A nanobody against a bacterial nucleotidyl transferase domain

This site posed a problem of mixed chemistry: an exposed leucine and phenylalanine lay beside a group of carboxylates with an arginine among them, so a binder had to cover a greasy patch while accommodating charges of both signs. The target was a polymerase nucleotidyl transferase domain-containing protein from an Actinomycetes bacterium. All structures and binding effects described here were computed, not measured.

Target sequence: MGLRRQPRRLGRLSGPVGRRVRRHRHDLVAAAADHRVKNLRMFGSVARGEDRPDSDVDPLADLPPGLSLFGLGKVEAELEAILGSRVDLIPAGDLKPGARARAERDLVAL

Starting nanobody: QVQLVESGGGLVQAGGSLRLSCAASGSVFRIHIMGWYRQAPGKQRELVAAISRNGLTEYADSVKGRFTISRDNAKNTVYLQMNSLKPGDTAVYYCNLAKSEGGTLVDYWGQGTQVTVSS

Predicted structure:
Amino acid sequence: MGLRRQPRRLGRLSGPVGRRVRRHRHDLVAAAADHRVKNLRMFGSVARGEDRPDSDVDPLADLPPGLSLFGLGKVEAELEAILGSRVDLIPAGDLKPGARARAERDLVAL
Amino acid sequence: QVQLVESGGGLVQAGGSLRLSCAASGSVFRIHIMGWYRQAPGKQRELVAAISRNGLTEYADSVKGRFTISRDNAKNTVYLQMNSLKPGDTAVYYCNLAKSEGGTLVDYWGQGTQVTVSS
């Protein structure tokens, strides 16, 4: 008997990187908050449980005013050390309307 | 152990253009930022332009609208298109990258390439 194909939601944060995000949720939020980075949210393949062990993590966040690219990179480096995966923070204010709409369908708040 | 190789500098007349490029090799894992700094004689090194892995950019006010930074992540290469050059742009231009090592960013620098803009 083969597996019946059904419309289903894949488990949120259920892939290998997603599980690390869930495991370290408190540490990630705390590290970001130390830099005034707020509202960390996962979306895309990591949020949907479709990530691979080597997947990058691209969380959305609200950045403080005036944060430089070097400052953003410092936050990313701290999050990478916690997760063991490459992290690219996406400023929520920089999403174009189409990309925002797509991301919002999959959001998982940390 | 990162090597940065710059090219594209030289002498150009005011109003002209140059394109700088810089290729990174060696330990290129977890590069967050690539960019260009410049230093004129008697002045401190200053940021010209920087670009993140996902394309966010930052420019010095003095070059906005004239310079464009871009990167090719597959080649670990950063470019600086410099248009409408002025004598005040004369400097040694240094390629820079910042990568994650142990939860911090660590800078690496090229040897620099001279740009001279004649009036």

Numbering runs sequentially along each chain and follows no antibody scheme. In the starting model, the binder's Ile33, Leu56, Glu58, Ala98 and Leu105 gathered around target Leu69 and Phe70. On the polar side, binder His32 hydrogen-bonded to target Glu76 and Glu80, and binder Arg53 paired with target Asp88. Each mutant was made from, and compared with, the best design so far, the incumbent.

With R53M in CDR2 and G103R in CDR3, predicted binding was reduced. Methionine removed a positive charge from beside target Arg86, but traded the salt bridge to Asp88 for simple packing. The new Arg103 rested on target Ala81, which glycine had only grazed. The lost charge pair may have mattered, though either substitution could have been responsible.

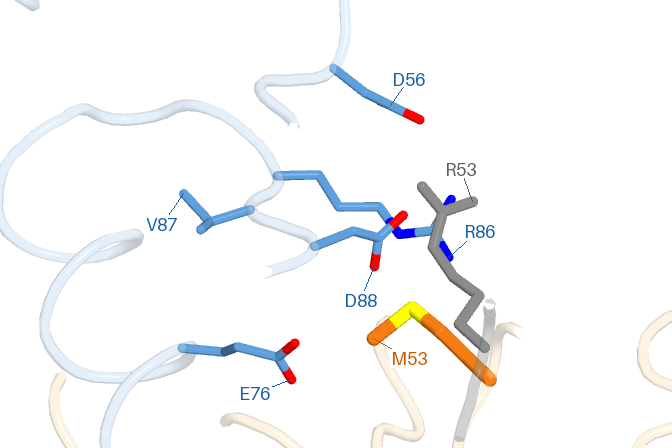
R53M near target Asp56, Arg86 and Asp88, with the old side chain in gray, the new one in orange and target residues in blue. Throughout, dashed lines are the polar contacts of just the one model drawn; only those that persist from model to model count as bonds in the text.

R53H with G103A left predicted binding essentially unchanged, and the starting design stayed. His53 replaced the salt bridge with a hydrogen bond to target Asp88, while Ala103 skimmed the target helix much as glycine had. Arginine therefore seemed replaceable at binder position 53.

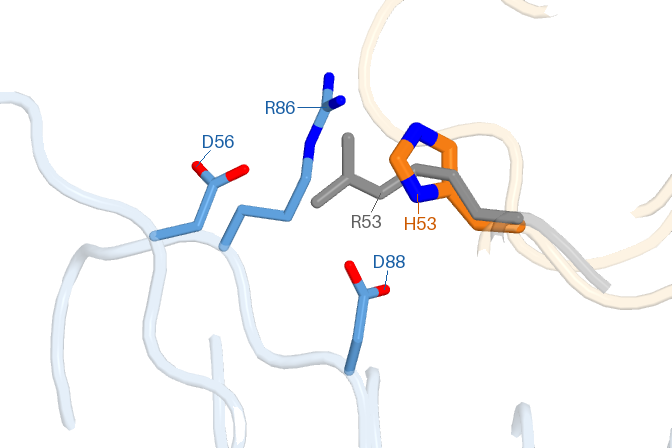
R53H beside target Asp56, Arg86 and Asp88.

The mutant combining I33N in CDR1 and A50F in CDR2 was predicted to diminish binding sharply. Binder Ile33 had lain against target Leu69 and Phe70, with Ala50 just reaching Leu69. The mutant could not be placed reliably, so its contacts were unknown, although a polar amide would plausibly suit that hydrophobic patch poorly.

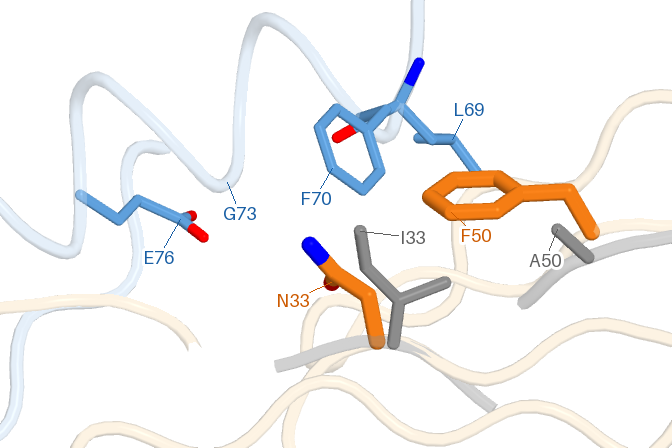
I33N and A50F laid onto the earlier design's pose, with target Leu69, Phe70, Gly73 and Glu76.

H32K and I33V, both in CDR1, improved predicted binding, and this mutant became the incumbent. Where histidine had offered hydrogen bonds, Lys32 formed salt bridges with target Glu76, Glu80 and Asp88 and hydrogen-bonded to the backbone of Val87. Val33 kept the packing against target Leu69 and Phe70. A long, flexible cation suits such a cluster of acids, which suggested an explanation, but the two substitutions were not tested apart.

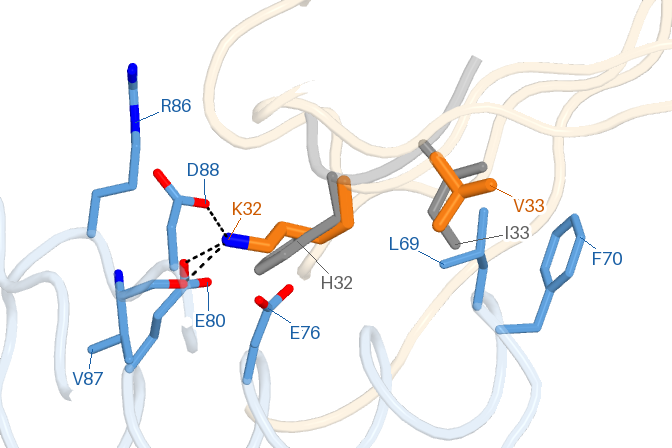
H32K and I33V with target Leu69, Phe70, Glu76, Glu80, Val87 and Asp88.

Pairing G103W with L105S in CDR3 greatly reduced predicted binding. Binder Leu105 had covered target Phe70, Gly73 and Lys74, whereas serine reached only Lys74. Trp103 leaned on target Ala81. Uncovering the phenylalanine and loading the loop with bulk could both have been costly.

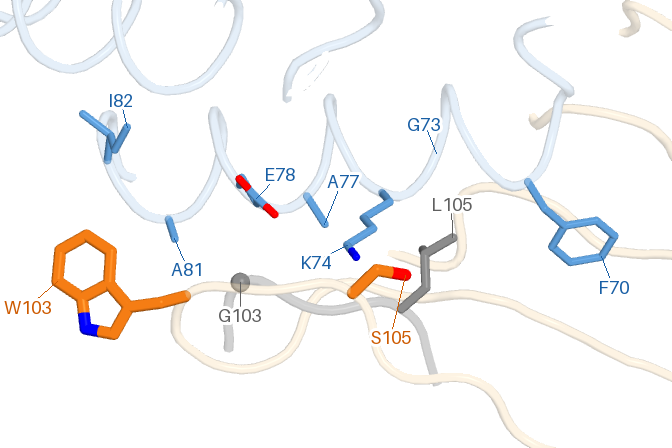
L105S and G103W with target Phe70, Gly73, Lys74 and Ala81.

For V33A with A50F, predicted binding was about the same, and neither was kept. Ala33 lost steady contact with the target, but Phe50 settled against target Leu69 and binder Asp107 against Phe70, perhaps in compensation. Phenylalanine was thus tolerable at position 50 here, hinting that the earlier loss involved Asn33 or that particular combination.

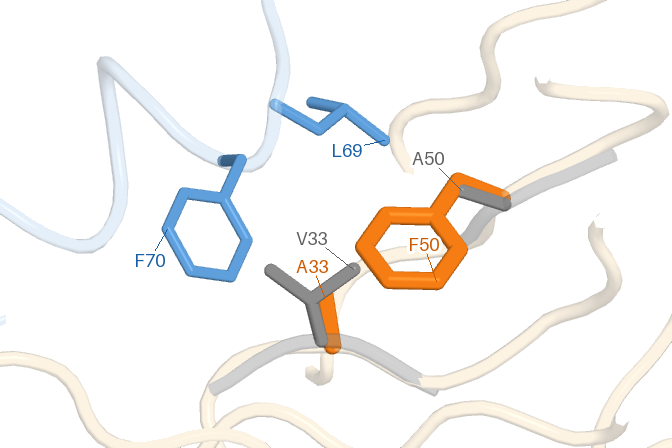
A50F and V33A beside target Leu69 and Phe70.

L56I in CDR2, together with G103L, was predicted to diminish binding markedly. Ile56 touched target Leu69 and Pro91 as leucine had, Leu103 met target Ala81, and binder Arg30 gained a salt bridge to Glu80. These contacts did not explain the loss. Possibly the CDR3 loop needed a very small residue at 103 to hold its shape.

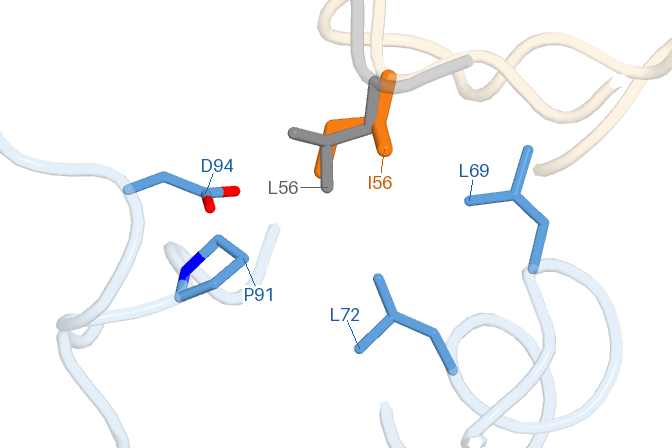
L56I with target Leu69, Leu72, Pro91 and Asp94.

The CDR2 substitutions R53S and L56Y made no appreciable difference to predicted binding, so the incumbent stood. Ser53 gave up the salt bridge but hydrogen-bonded to target Arg86 and Asp88. Tyr56 left target Leu69, kept Pro91 and hydrogen-bonded to Asp94. Together these looked like an even exchange.

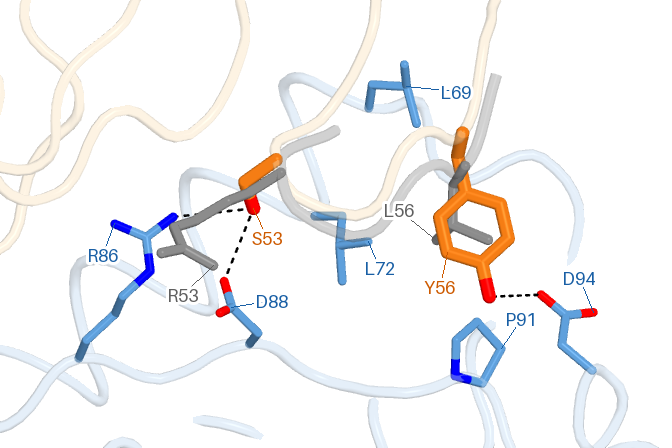
L56Y and R53S with target Leu69, Arg86, Asp88, Pro91 and Asp94.

With L56F and T57N, predicted binding was again effectively unchanged, and the pair was set aside. Phe56, like tyrosine, swapped target Leu69 for Asp94 while staying on Pro91, and binder residue 57 only brushed Leu69 before and after. Position 56 apparently accepted a ring with or without a hydroxyl.

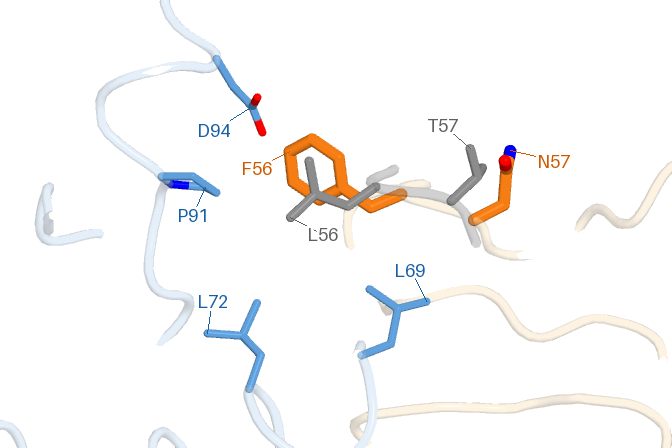
L56F and T57N near target Leu69, Pro91 and Asp94.

A mutant carrying T57V in CDR2 and D107G in CDR3 held predicted binding roughly level and was not adopted. Val57 stayed at the fringe of target Leu69, and glycine gave up the faint contact between binder Asp107 and target Phe70. Neither original side chain seemed to contribute much.

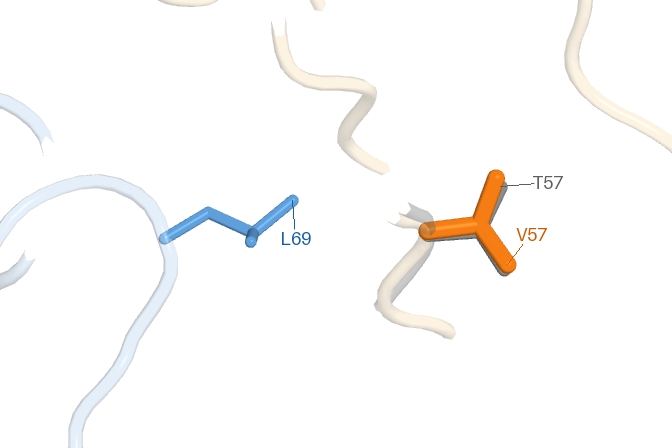
T57V beside target Leu69.

L56D with G103K strongly reduced predicted binding. Asp56 abandoned the packing on target Leu69 and Pro91 and brought a negative charge close to Asp94, while Lys103 found no firm partner on the target helix. Repulsion and lost hydrophobic cover were likely costs, though replacing Gly103 may also have contributed.

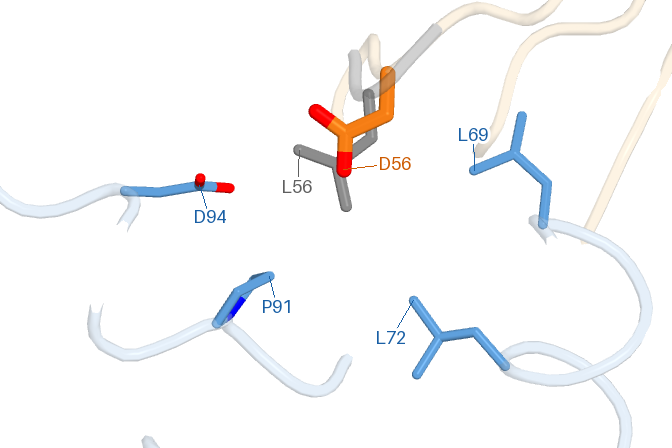
L56D with target Leu69, Pro91 and Asp94.

When K32V was combined with G103T, predicted binding was greatly reduced. Val32 reached only target Gly73, forfeiting the lysine's salt bridges, and binder Ser100 lost its hydrogen bond to target Glu80. Binder Arg53 picked up target Glu80 and the Val87 backbone, and Thr103 made a backbone hydrogen bond with target Lys74, but these evidently did not compensate.

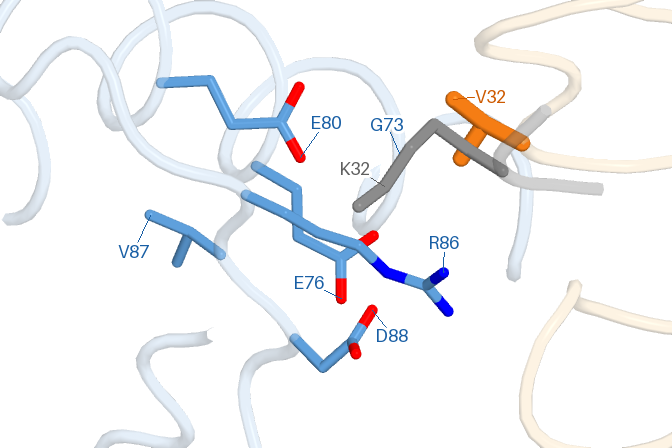
K32V with target Gly73, Glu76, Glu80, Val87 and Asp88.

S52F in CDR2 and T104W in CDR3 were predicted to diminish binding severely. Binder Ser52 had sat against target Leu69, while Thr104 had scarcely reached Ala77. No trustworthy arrangement of the complex emerged, so crowding by the large rings remained a guess.

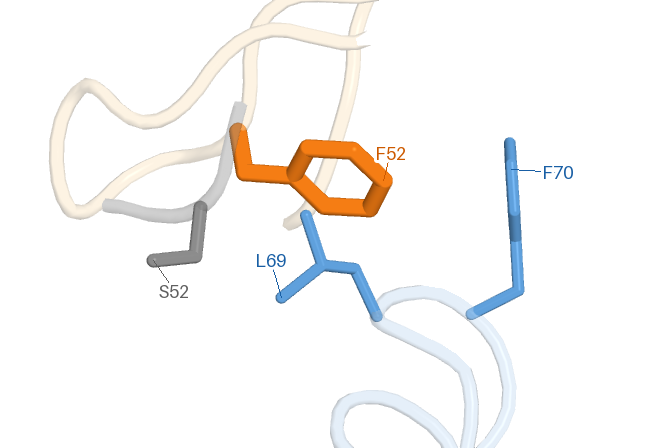
S52F beside target Leu69 and Phe70.

K32A with R53Y reduced predicted binding by a wide margin. Ala32 made no lasting contact, and Tyr53 merely grazed target Arg86 and Asp88. The binder had lost both cations that paired with Asp88, which probably left the acidic cluster poorly matched.

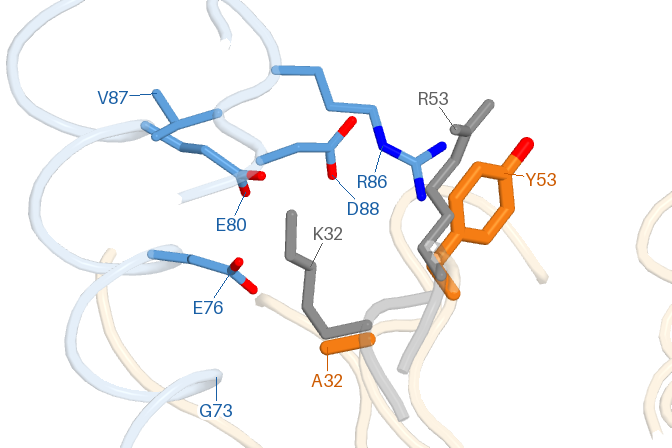
K32A and R53Y with target Glu76, Glu80, Arg86 and Asp88.

In the mutant with K32N and G103F, predicted binding was much reduced. Asn32 made only glancing contact with target Glu76 and Glu80, and Phe103 rested on Ala81. Binder Arg53 again engaged target Glu80 as binder Ser100 let go of it. A short, neutral amide seemed a poor stand-in for lysine, although the substitution at 103 clouded that reading.

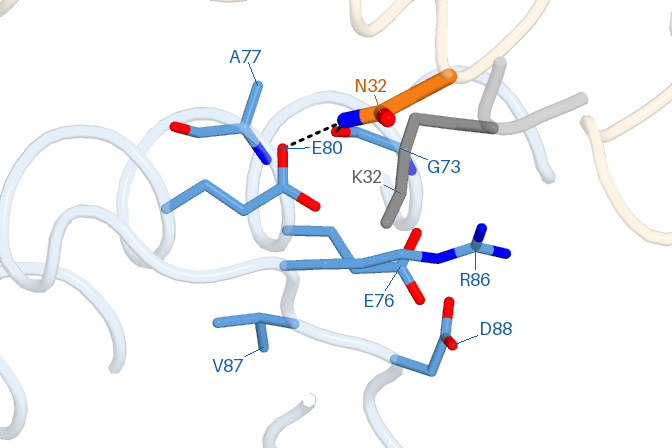
K32N with target Gly73, Glu76, Ala77 and Glu80.

Combining K32I with R53Y was predicted to diminish binding substantially. Ile32 lay against target Glu76 but could not pair with its charge, and Tyr53 hardly reached target Arg86. Hydrophobic bulk apparently could not replace the missing salt bridges.

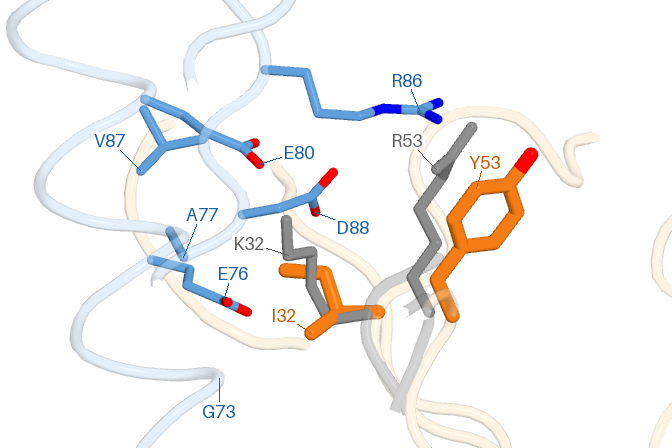
K32I and R53Y near target Glu76, Glu80, Arg86 and Asp88.

V28I in CDR1 with S100Y in CDR3 sharply reduced predicted binding. Binder residue 28 had no steady hold on the target in either form. Tyr100 kept the serine's contact with target Ala77 but lost its hydrogen bond to Glu80, making this the likelier cause, perhaps because the ring carried the hydroxyl too far out.

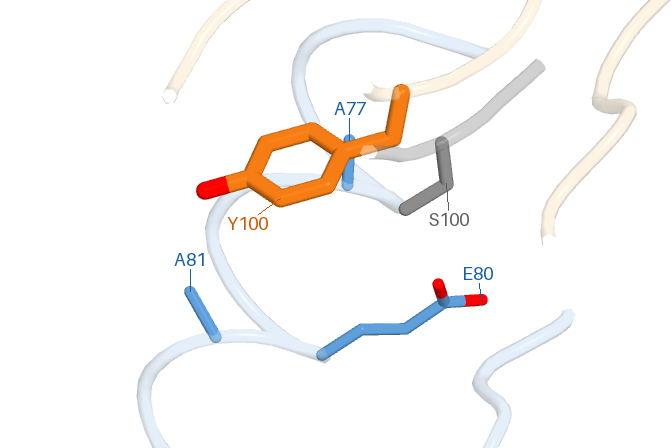
S100Y with target Ala77, Glu80 and Ala81.

With S52W and N54W in CDR2, predicted binding was heavily reduced. Trp52 extended from target Leu69 to Leu72, Glu76 and Leu89, hydrogen-bonding to Glu76, and Trp54 pressed on target Asp88 and Ile90, which asparagine had only skimmed. The added contacts did not account for the result. Binder Lys32 did lose its packing on target Glu80, so the rings may have disturbed the charged network.

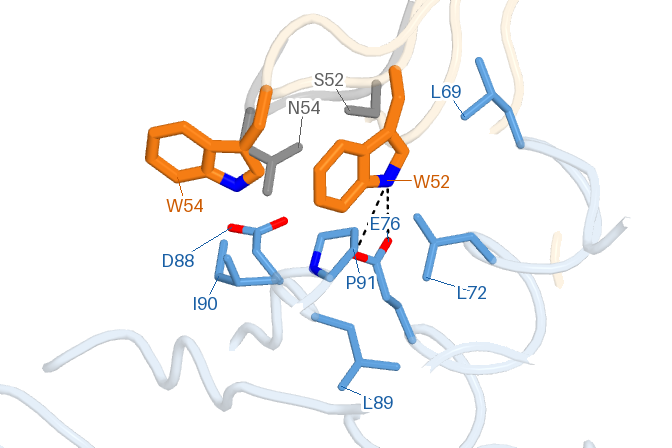
S52W and N54W with target Leu69, Leu72, Glu76, Asp88, Leu89 and Ile90.

R30N in CDR1 and D107E in CDR3 were predicted to boost binding, and both were carried forward. Arg30 had rested on target Glu80, whereas Asn30 hydrogen-bonded to it and, along with binder Phe29, lay against target Arg86. Glu107, a methylene longer than aspartate, made firmer contact with target Phe70. Removing a cation near Arg86 and covering more of Phe70 could each have helped.

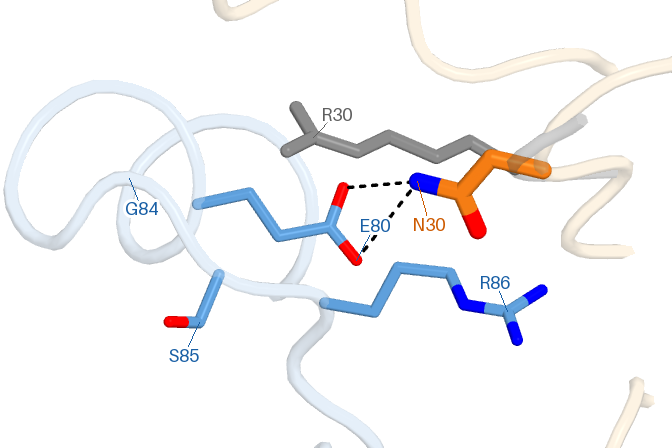
R30N with target Glu80, Gly84, Ser85 and Arg86.

That mutant was the best design overall. It carried R30N, H32K, I33V and D107E, its interface was modelled with confidence, and its predicted binding was greatly improved over the start.

Final nanobody: QVQLVESGGGLVQAGGSLRLSCAASGSVFNIKVMGWYRQAPGKQRELVAAISRNGLTEYADSVKGRFTISRDNAKNTVYLQMNSLKPGDTAVYYCNLAKSEGGTLVEYWGQGTQVTVSS

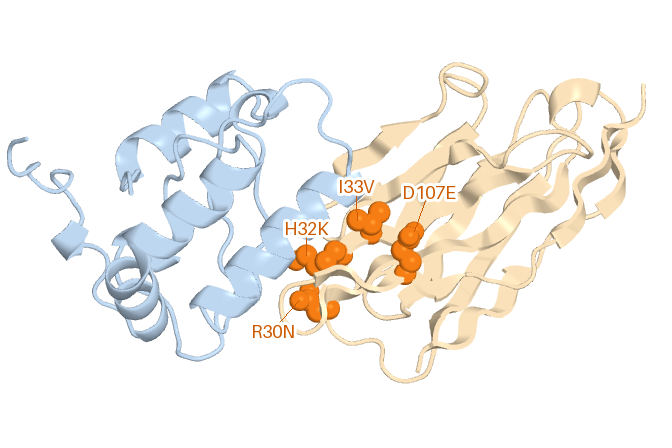
The whole final complex, with the target in pale blue, the binder in pale orange and side chains that differ from the start as orange spheres.

On the charged side of this site, the predictions favored a lysine at binder position 32, reaching target Glu76, Glu80 and Asp88. Every mutant that replaced it fared far worse, though each carried a second substitution. Small polar side chains, Asn30 and Ser100, supported it by hydrogen-bonding to target Glu80. Binder position 53 accepted arginine, histidine or serine, each of which kept a polar link to target Asp88.

Over target Leu69 and Phe70, the predictions favored hydrophobic cover from binder Val33, Ala98 and Leu105, edged by Glu58 and Glu107, with leucine or an aromatic ring at 56 against target Pro91. As far as paired substitutions could show, the things to avoid in the binder were polar residues at 33 and 105, an acid at 56, large rings at 52 and 100, and anything bigger than alanine at 103.